The target is a DUF177 domain-containing protein from Helicobacter.

Target sequence: MRIEFRKITEKPKQIHLIYDNKQSEIMLENEYIELQGEIMRQDSKLVIFRGSIKGNLELICSLSGNEFDAKIDESLVLYFSDGIWESQSQSKAINSLDVIEFFDGFIDFDFVLTSELESIRLDYNIKE

Starting nanobody, numbered sequentially along the chain: QVQLQESGGGLVQAGGSLRLSCAASGYTLSDRAVGWYRQAPGKEREFVAAILVGDSISYADSVKGRFTISRDNAKNTVYLQMNSLKPEDTAVYYCAASTPYDYVFKYWGQGTQVTVSS

This is the structural model for those sequences.
């Protein structure tokens, strides 16, 4: 799932992406992560996504070690750079650790969603 | 050349039902993401429901269990069945479609008004 940087303008556009077992062999049939929101250009190199990440994942409870189904529903802001991002040329509210750089002219959402999935699975998760 | 046309809006009492249709001309919907969005006066356009590429279905939390999206490929049409309607469902409803290789909703209809009275 890829979106070309040059097609993204300052006018917000709606995007809706899903990552499930049709996209990846590492996902169970009932698992998914979806990204829904707006994408827009902030400057010549920088693109922002503002929206939500939702899903259903089978996680491991950090306290019990047991598997459980978890609903994911969180606000998400992502920054994408077309090439190297230099923090001096941008607002002080954005640092280089919060910007995902790409070098082939595309935002790779398979990479973005897989990275979010791995981050969730490796975090502290508690069955409520 | 692509045109999306919504229909089936109108005035309905709370608890009632409506079925919206989105018919396409100049464009085949069967292999595309198709979504419903709505906009109430003075509010931002919000997501309602979609059939995504690969036929996965997604709903906004506010409509889950009440609304059903479906596709009729023979008629090149997508439907939104809206049950148990509430006054807060009052809005202009828009159909949108993606391109095959771009997950951006590029094509938009003109909208159909749905008004739910108490």
């Amino acid at each position: 799932m890829r979106i070309e940087f040059r097609k993204i303008t300052e006018k917000p556009k709606q995007i809706h992406l899903i990552y499930d077992n049709k996209q990846s062999e590492i996902m169970l049939e009932n698992e998914y992560i979806e990204l829904q929101g707006e994408i827009m250009r902030q400057d010549s190199k920088l693109v922002i996504f503002r929206g939500s990440i939702k899903g259903n994942l089978e996680l491991i409870c950090s306290l019990s070690g047991n598997e459980f189904d978890a609903k994911i529903d969180e606000s998400l802001v992502l920054y994408f750079s077309d090439g190297i991002w230099e923090s001096q040329s941008q607002s002080k509210a954005i640092n280089s650790l919060d910007v995902i750089e790409f070098f082939d002219g595309f935002i790779d959402f398979d990479f973005v969603l897989t990275s979010e999935l791995e981050s969730i699975r490796l975090d502290y998760n508690i069955k409520e | 050349q692509v045109q999306l046309q919504e229909s089936g809006g109108g005035l309905v009492q709370a608890g009632g039902s409506l079925r919206l249709s989105c018919a396409a001309s100049g464009y085949t919907l069967s292999d595309r993401a198709v979504g419903w969005y709505r906009q109430a006066p003075g509010k931002e356009r919000e997501f309602v429901a979609a059939i995504l590429v690969g036929d996965s279905i997604s709903y906004a939390d506010s409509v889950k269990g009440r609304f059903t999206i479906s596709r009729d490929n023979a008629k090149n049409t997508v439907y939104l069945q809206m049950n148990s309607l509430k006054p807060e469902d009052t809005a202009v409803y828009y159909c949108a479609a993606s391109t095959p290789y771009d997950y951006v909703f590029k094509y938009w209809g003109q909208g159909t008004q749905v008004t739910v009275s108490s």

The structures and the effects of each mutation are inferred from computation rather than measured.

What's the binding verdict on F105A, in the binder's CDR3?

Prediction: Unfavorable, with weaker binding. F105 rests against target Q14 and H16 and forms a backbone-to-backbone hydrogen bond with Q14. With alanine, the binder cannot be placed reliably, suggesting that the ring helps seat the loop. The starting design remains the parent, the best design so far and the basis for the next trial.

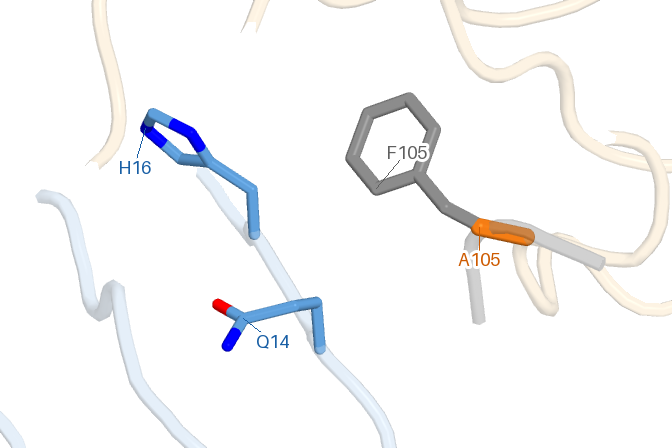
F105A laid onto the parent's pose beside target Q14 and H16, with the old side chain gray, the new one orange and target residues blue. The close-ups each come from a single predicted structure, whose polar contacts are dashed; the text goes by what most predictions agree on, which may be fewer bonds.

In what direction, if any, would G54D in CDR2 move binding?

Prediction: Downward. The backbone of G54 hydrogen-bonds to target K22, whereas the aspartate variant has no dependable binding arrangement. An acid near a lysine looks attractive, but this loop may need glycine's small size or backbone freedom. Glycine stays.

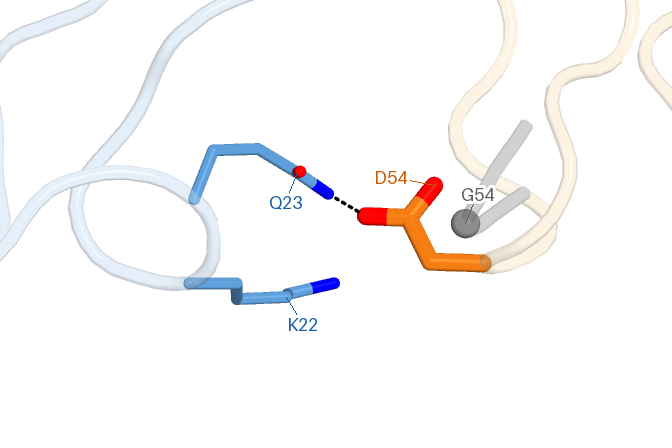
G54D beside target K22 and Q23.

Is V104I, in CDR3, an improvement or a regression over the parent?

Prediction: An improvement. Isoleucine touches the same target residues as valine, I3, K13 and I15, and its extra carbon probably fills this largely nonpolar patch better. Nearby, binder D102 gains packing and a salt bridge with target K7, and binder F105 reaches target I15. V104I is carried forward.

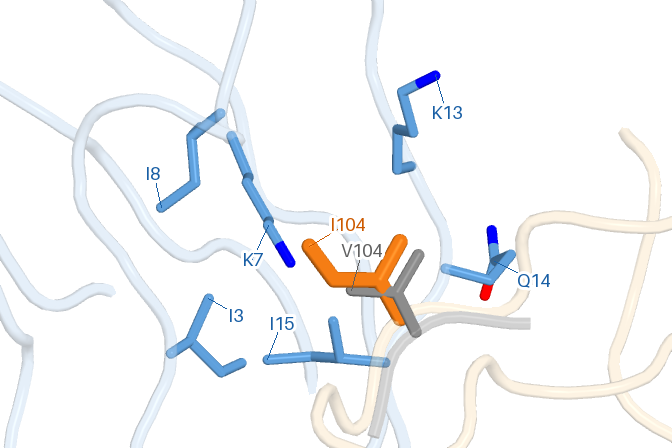
V104I among target I3, K7, K13 and I15.

What happens to affinity when Y103F is introduced into CDR3?

Prediction: Affinity falls sharply. Y103 lies against target M1, I3 and L17, but with phenylalanine no convincing complex emerges. Only the hydroxyl is removed, so its polarity may matter, although the parent's contacts show no hydrogen bond to explain the loss. Tyrosine is kept.

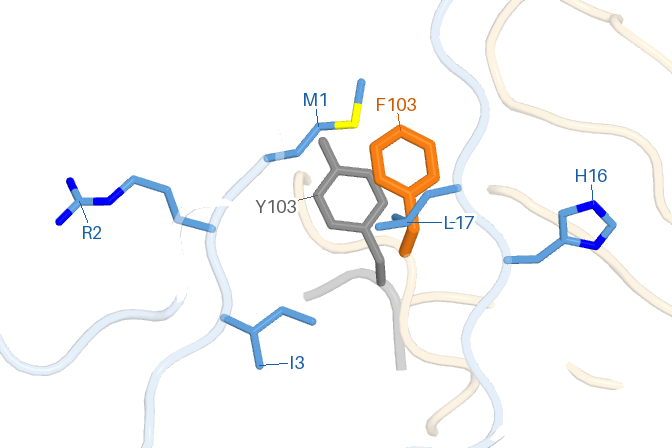
Y103F near target M1, I3, H16 and L17.

How does T99D, in CDR3, compare with the parent?

Prediction: It probably outperforms the parent. Neither residue makes a lasting target contact here, so the benefit may come indirectly, through loop shape or charge. Binder Y103 gains a backbone-to-backbone hydrogen bond with target H16, and binder I104 reaches target I39. Meanwhile, binder D102 lets go of target K7, and binder D61 loses its salt bridge to target K54. T99D joins V104I in the parent.

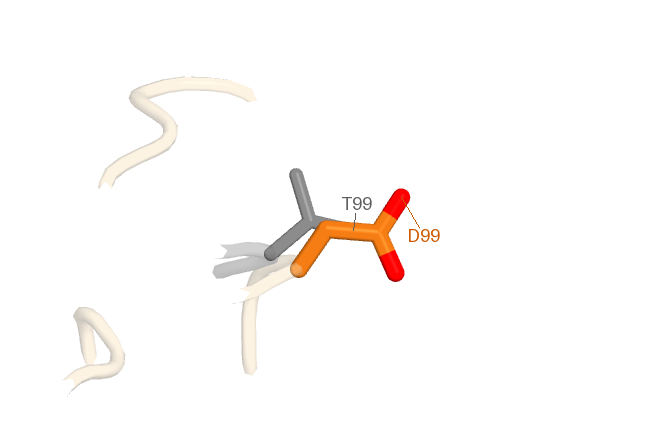
T99D, with no target residue close enough to be drawn.

I'm considering ordering S58K, a CDR2 variant. Does it bind better or worse than the parent?

Prediction: Much worse. S58 hydrogen-bonds to target E34, while lysine leaves the binder's placement uncertain. Lysine could in principle pair with that glutamate, but its long side chain may not fit. The parent is unchanged.

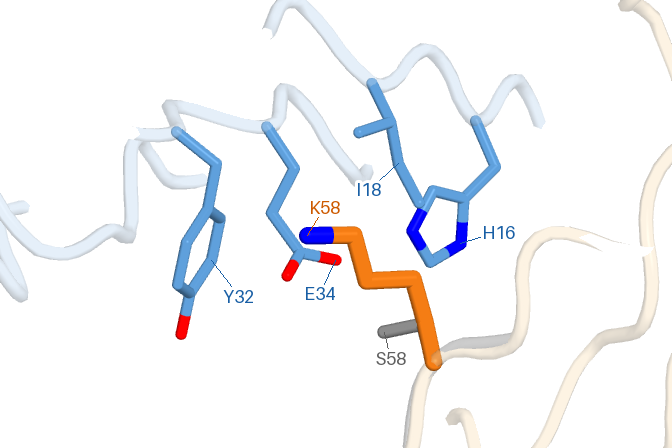
S58K laid onto the parent's pose near target H16, I18, Y32 and E34.

What's the verdict on Y103E in CDR3?

Prediction: Strongly unfavorable, with far weaker binding. Y103 covers target M1, I3 and L17 and bonds to the backbone of H16; the glutamate variant finds no reliable fit. Trading an aromatic ring for a charge probably suits this greasy surface poorly, and the mutation is dropped.

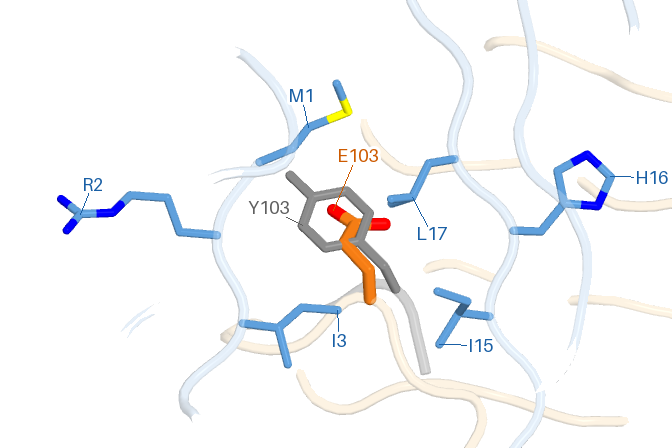
Y103E near target M1, I3, H16 and L17.

Which way, if any, would S58N in CDR2 move binding?

Prediction: Steeply downward. Serine's hydrogen bond to target E34 gives way to a complex that cannot be modelled with confidence. Asparagine can also donate hydrogen bonds, so its greater bulk is a likelier problem than its polarity. Serine stays.

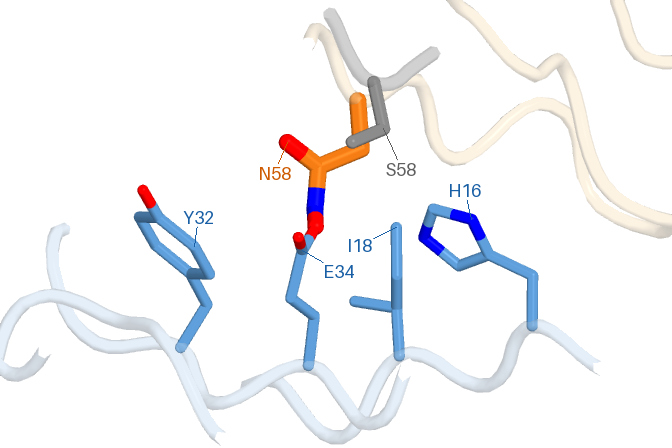
S58N beside target H16, I18, Y32 and E34.

In terms of binding, is K106D in CDR3 an improvement or a regression?

Prediction: An improvement. K106 has no stable partner, whereas aspartate forms salt bridges with target K7 and K13. Binder D99 and D102 also pair with target K7, and binder D61 regains target K54, although binder I104 loses touch with target I15 and I39. Reversing the charge plausibly turns repulsion from the two lysines into attraction. The parent becomes T99D+V104I+K106D.

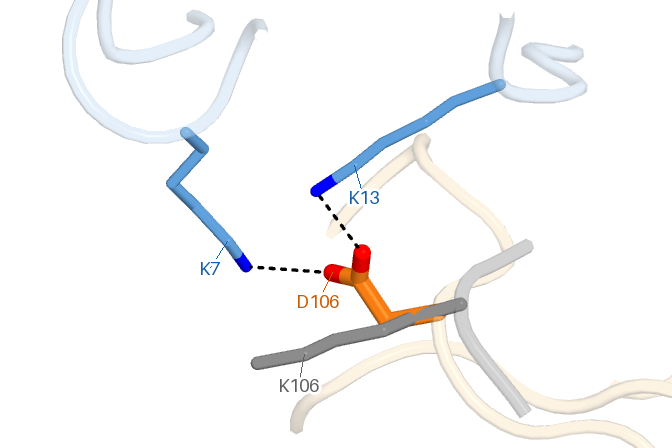
K106D with target K7 and K13.

What happens to affinity with S58A in CDR2?

Prediction: Affinity holds steady. Alanine gives up the hydrogen bond to target E34 and only grazes H16, I18 and E34, while binder I104 recovers its contact with target I15. The hydrogen bond thus seems dispensable as long as the side chain remains small. With no clear gain, the parent keeps serine.

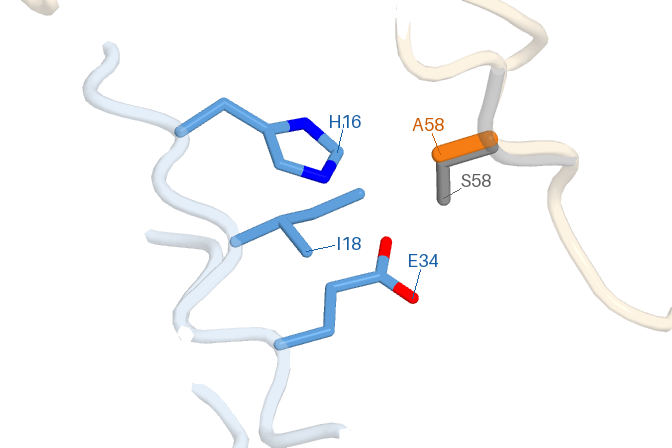
S58A beside target H16, I18 and E34.

How does S58Q, at the same position, measure up against the parent?

Prediction: It probably underperforms the parent. Glutamine leans against target E34 without reproducing serine's hydrogen bond. Since alanine does without that bond at no apparent cost, crowding is the likelier explanation. The mutation is set aside.

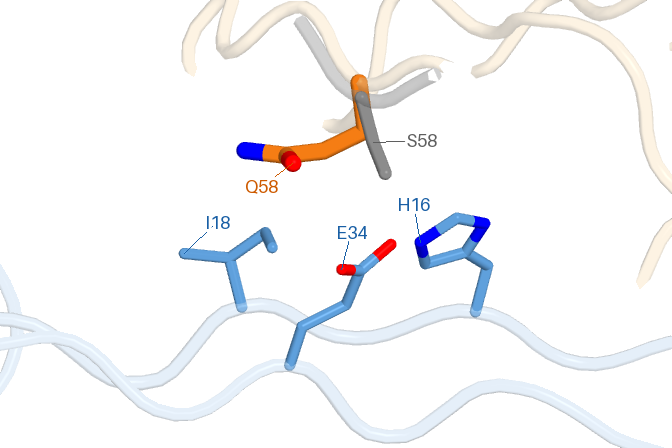
S58Q beside target H16, I18 and E34.

If I order the CDR3 variant F105S, should I expect better or worse binding?

Prediction: Much worse. Serine preserves the backbone hydrogen bond with target Q14 but loses the ring's packing against it. Binder I104 picks up target I15, which does not make up the difference. Together with F105A, this suggests that backbone pairing needs the support of a large side chain here. Phenylalanine stays.

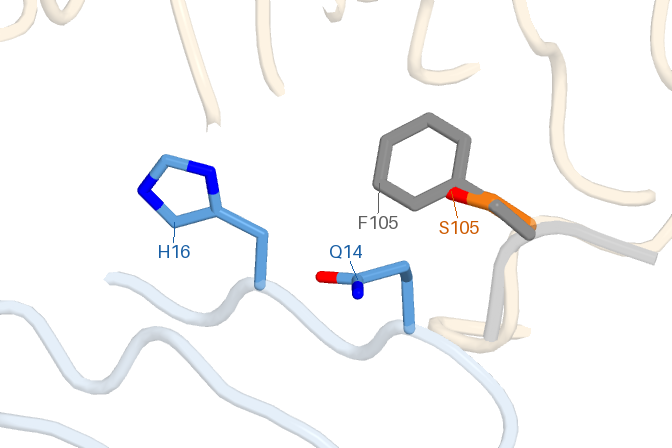
F105S with target Q14 and H16.

What's the binding verdict on L52N in CDR2?

Prediction: Unfavorable, with weaker binding. Leucine spans target H16 and I18, while asparagine touches only I18. Binder D55 gains a backbone hydrogen bond to target K22, and binder S56 engages target I18 and D20, but binder D61 loses its salt bridge to target K54. The new contacts apparently cannot replace leucine's nonpolar coverage, and L52 is retained.

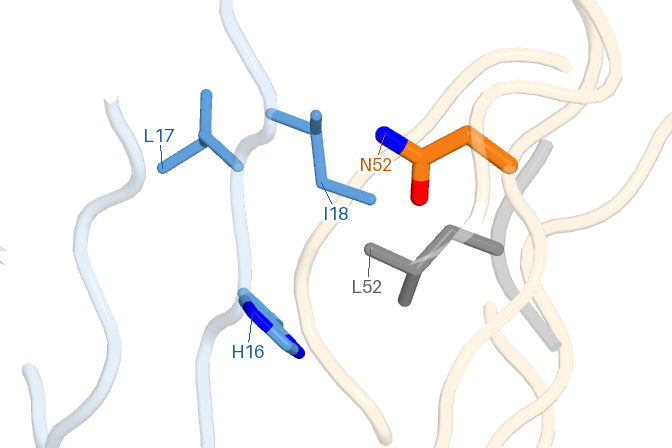
L52N near target H16, L17 and I18.

In what direction, if any, would D106E in CDR3 move binding?

Prediction: It stays about where it is. Glutamate lies against target K13 and keeps that salt bridge, but loses the one to K7. Binder I104 adds contacts with target K7 and I15. Negative charge seems to matter more here than exact reach, and the parent keeps aspartate.

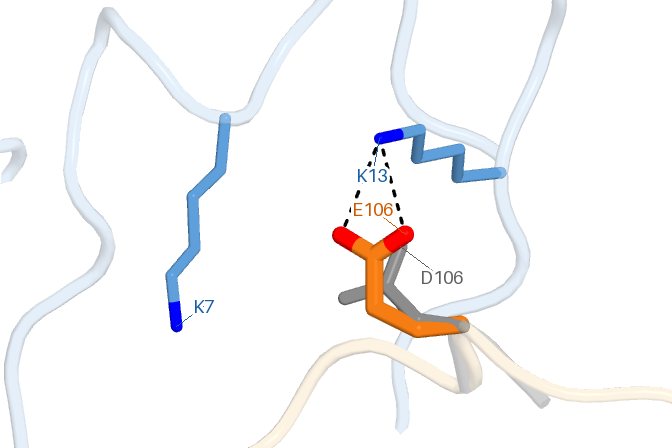
D106E with target K7 and K13.

Is S56R, in CDR2, an improvement or a regression?

Prediction: Neither; it performs on par. Serine only brushes target I18 and D20, whereas arginine lies along I18 and K22 and forms a salt bridge with D20. The cost of immobilizing a long, well-hydrated side chain may cancel these additions. S56R is not carried forward.

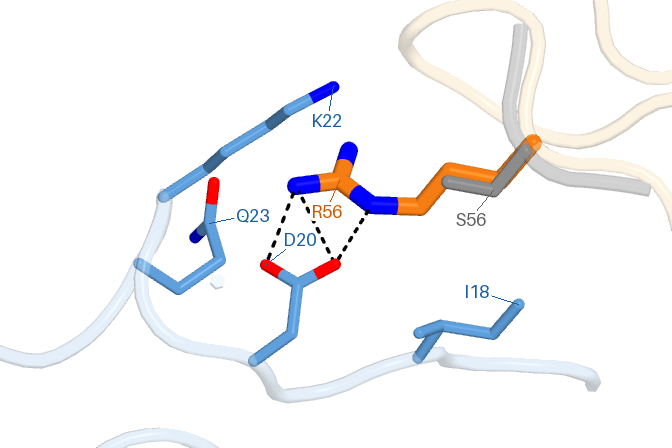
S56R among target I18, D20, K22 and Q23.

What happens to affinity when S58M is introduced into CDR2?

Prediction: Affinity falls a long way. Methionine presses against target H16 and E34 in place of serine's hydrogen bond to E34. Target H16 also changes partners, leaving binder L52 for binder F105 and framework Y37, with which it forms a hydrogen bond. The added bulk probably disturbs the fit, as with the other large replacements here. The parent stands.

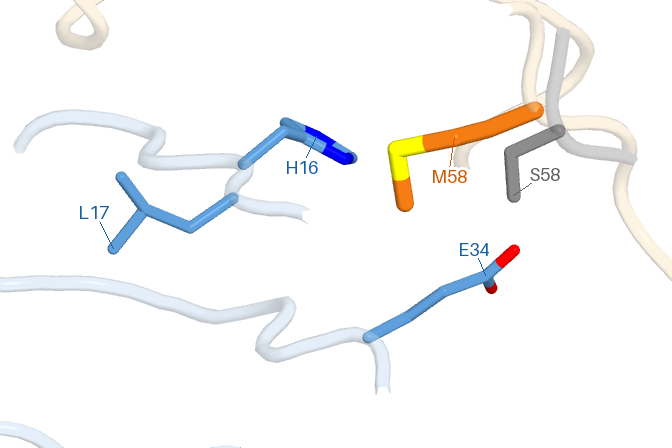
S58M beside target H16, L17 and E34.

How does Y103N, in CDR3, fare against the parent?

Prediction: It probably underperforms the parent. Asparagine keeps the backbone bond to target H16 and the contact with L17, but no longer reaches M1 or I3. Binder I104 and D106 gain packing against target I15 and K13, respectively, while binder D61 loses target K54. Reduced coverage of the nonpolar patch is a plausible cause, and tyrosine stays.

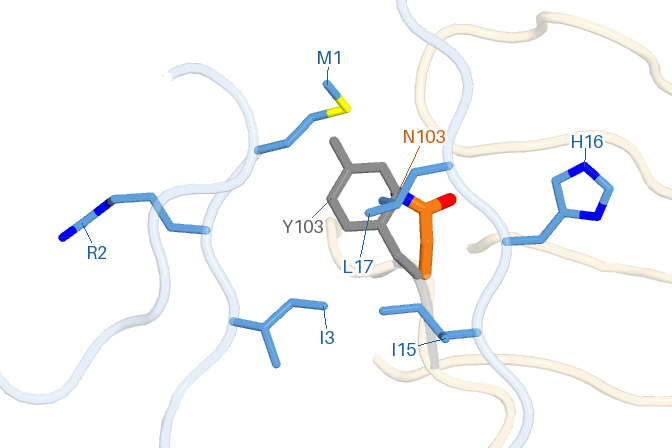
Y103N near target M1, I3, H16 and L17.

Which design ranks best overall?

T99D+V104I+K106D is predicted to bind far better than the starting design, and its interface is modelled with confidence.

Its sequence: QVQLQESGGGLVQAGGSLRLSCAASGYTLSDRAVGWYRQAPGKEREFVAAILVGDSISYADSVKGRFTISRDNAKNTVYLQMNSLKPEDTAVYYCAASDPYDYIFDYWGQGTQVTVSS

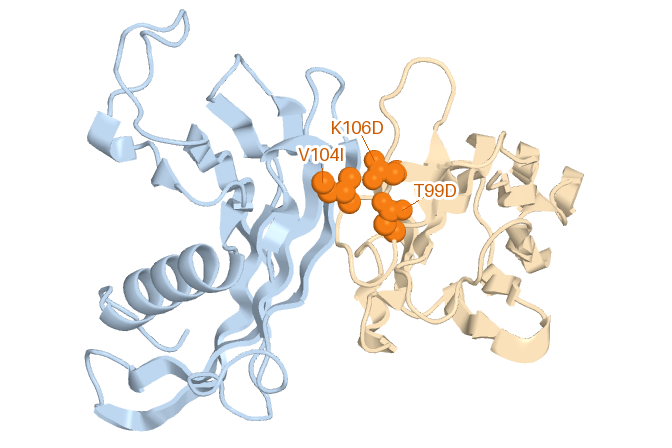
The whole complex, with the target pale blue, the binder pale orange and the side chains of T99D+V104I+K106D as orange spheres.

What does this target want from a binder?

The predictions favor a CDR3 that pairs its backbone with the target strand at Q14 and H16 and covers the neighboring surface with large side chains. That means tyrosine at binder position 103 over target M1, I3 and L17, isoleucine at 104 against target I3 and K13, and phenylalanine at 105 against target Q14. They also favor acids facing target K7 and K13, supplied by binder D99, D102 and either aspartate or glutamate at 106.

In CDR2, they favor leucine at 52 over target H16 and I18, glycine at 54, and a small serine or alanine at 58, while 56 accepts serine or arginine. The framework adds contacts that no trial tests directly: binder Y37 and W108 with target Q14, binder F47 with target H16 and Q36, and binder D61 with target K54.

The predictions argue against lysine at binder position 106, asparagine at 52, aspartate at 54, shrinking F105, replacing Y103 even with phenylalanine, and enlarging the side chain at 58.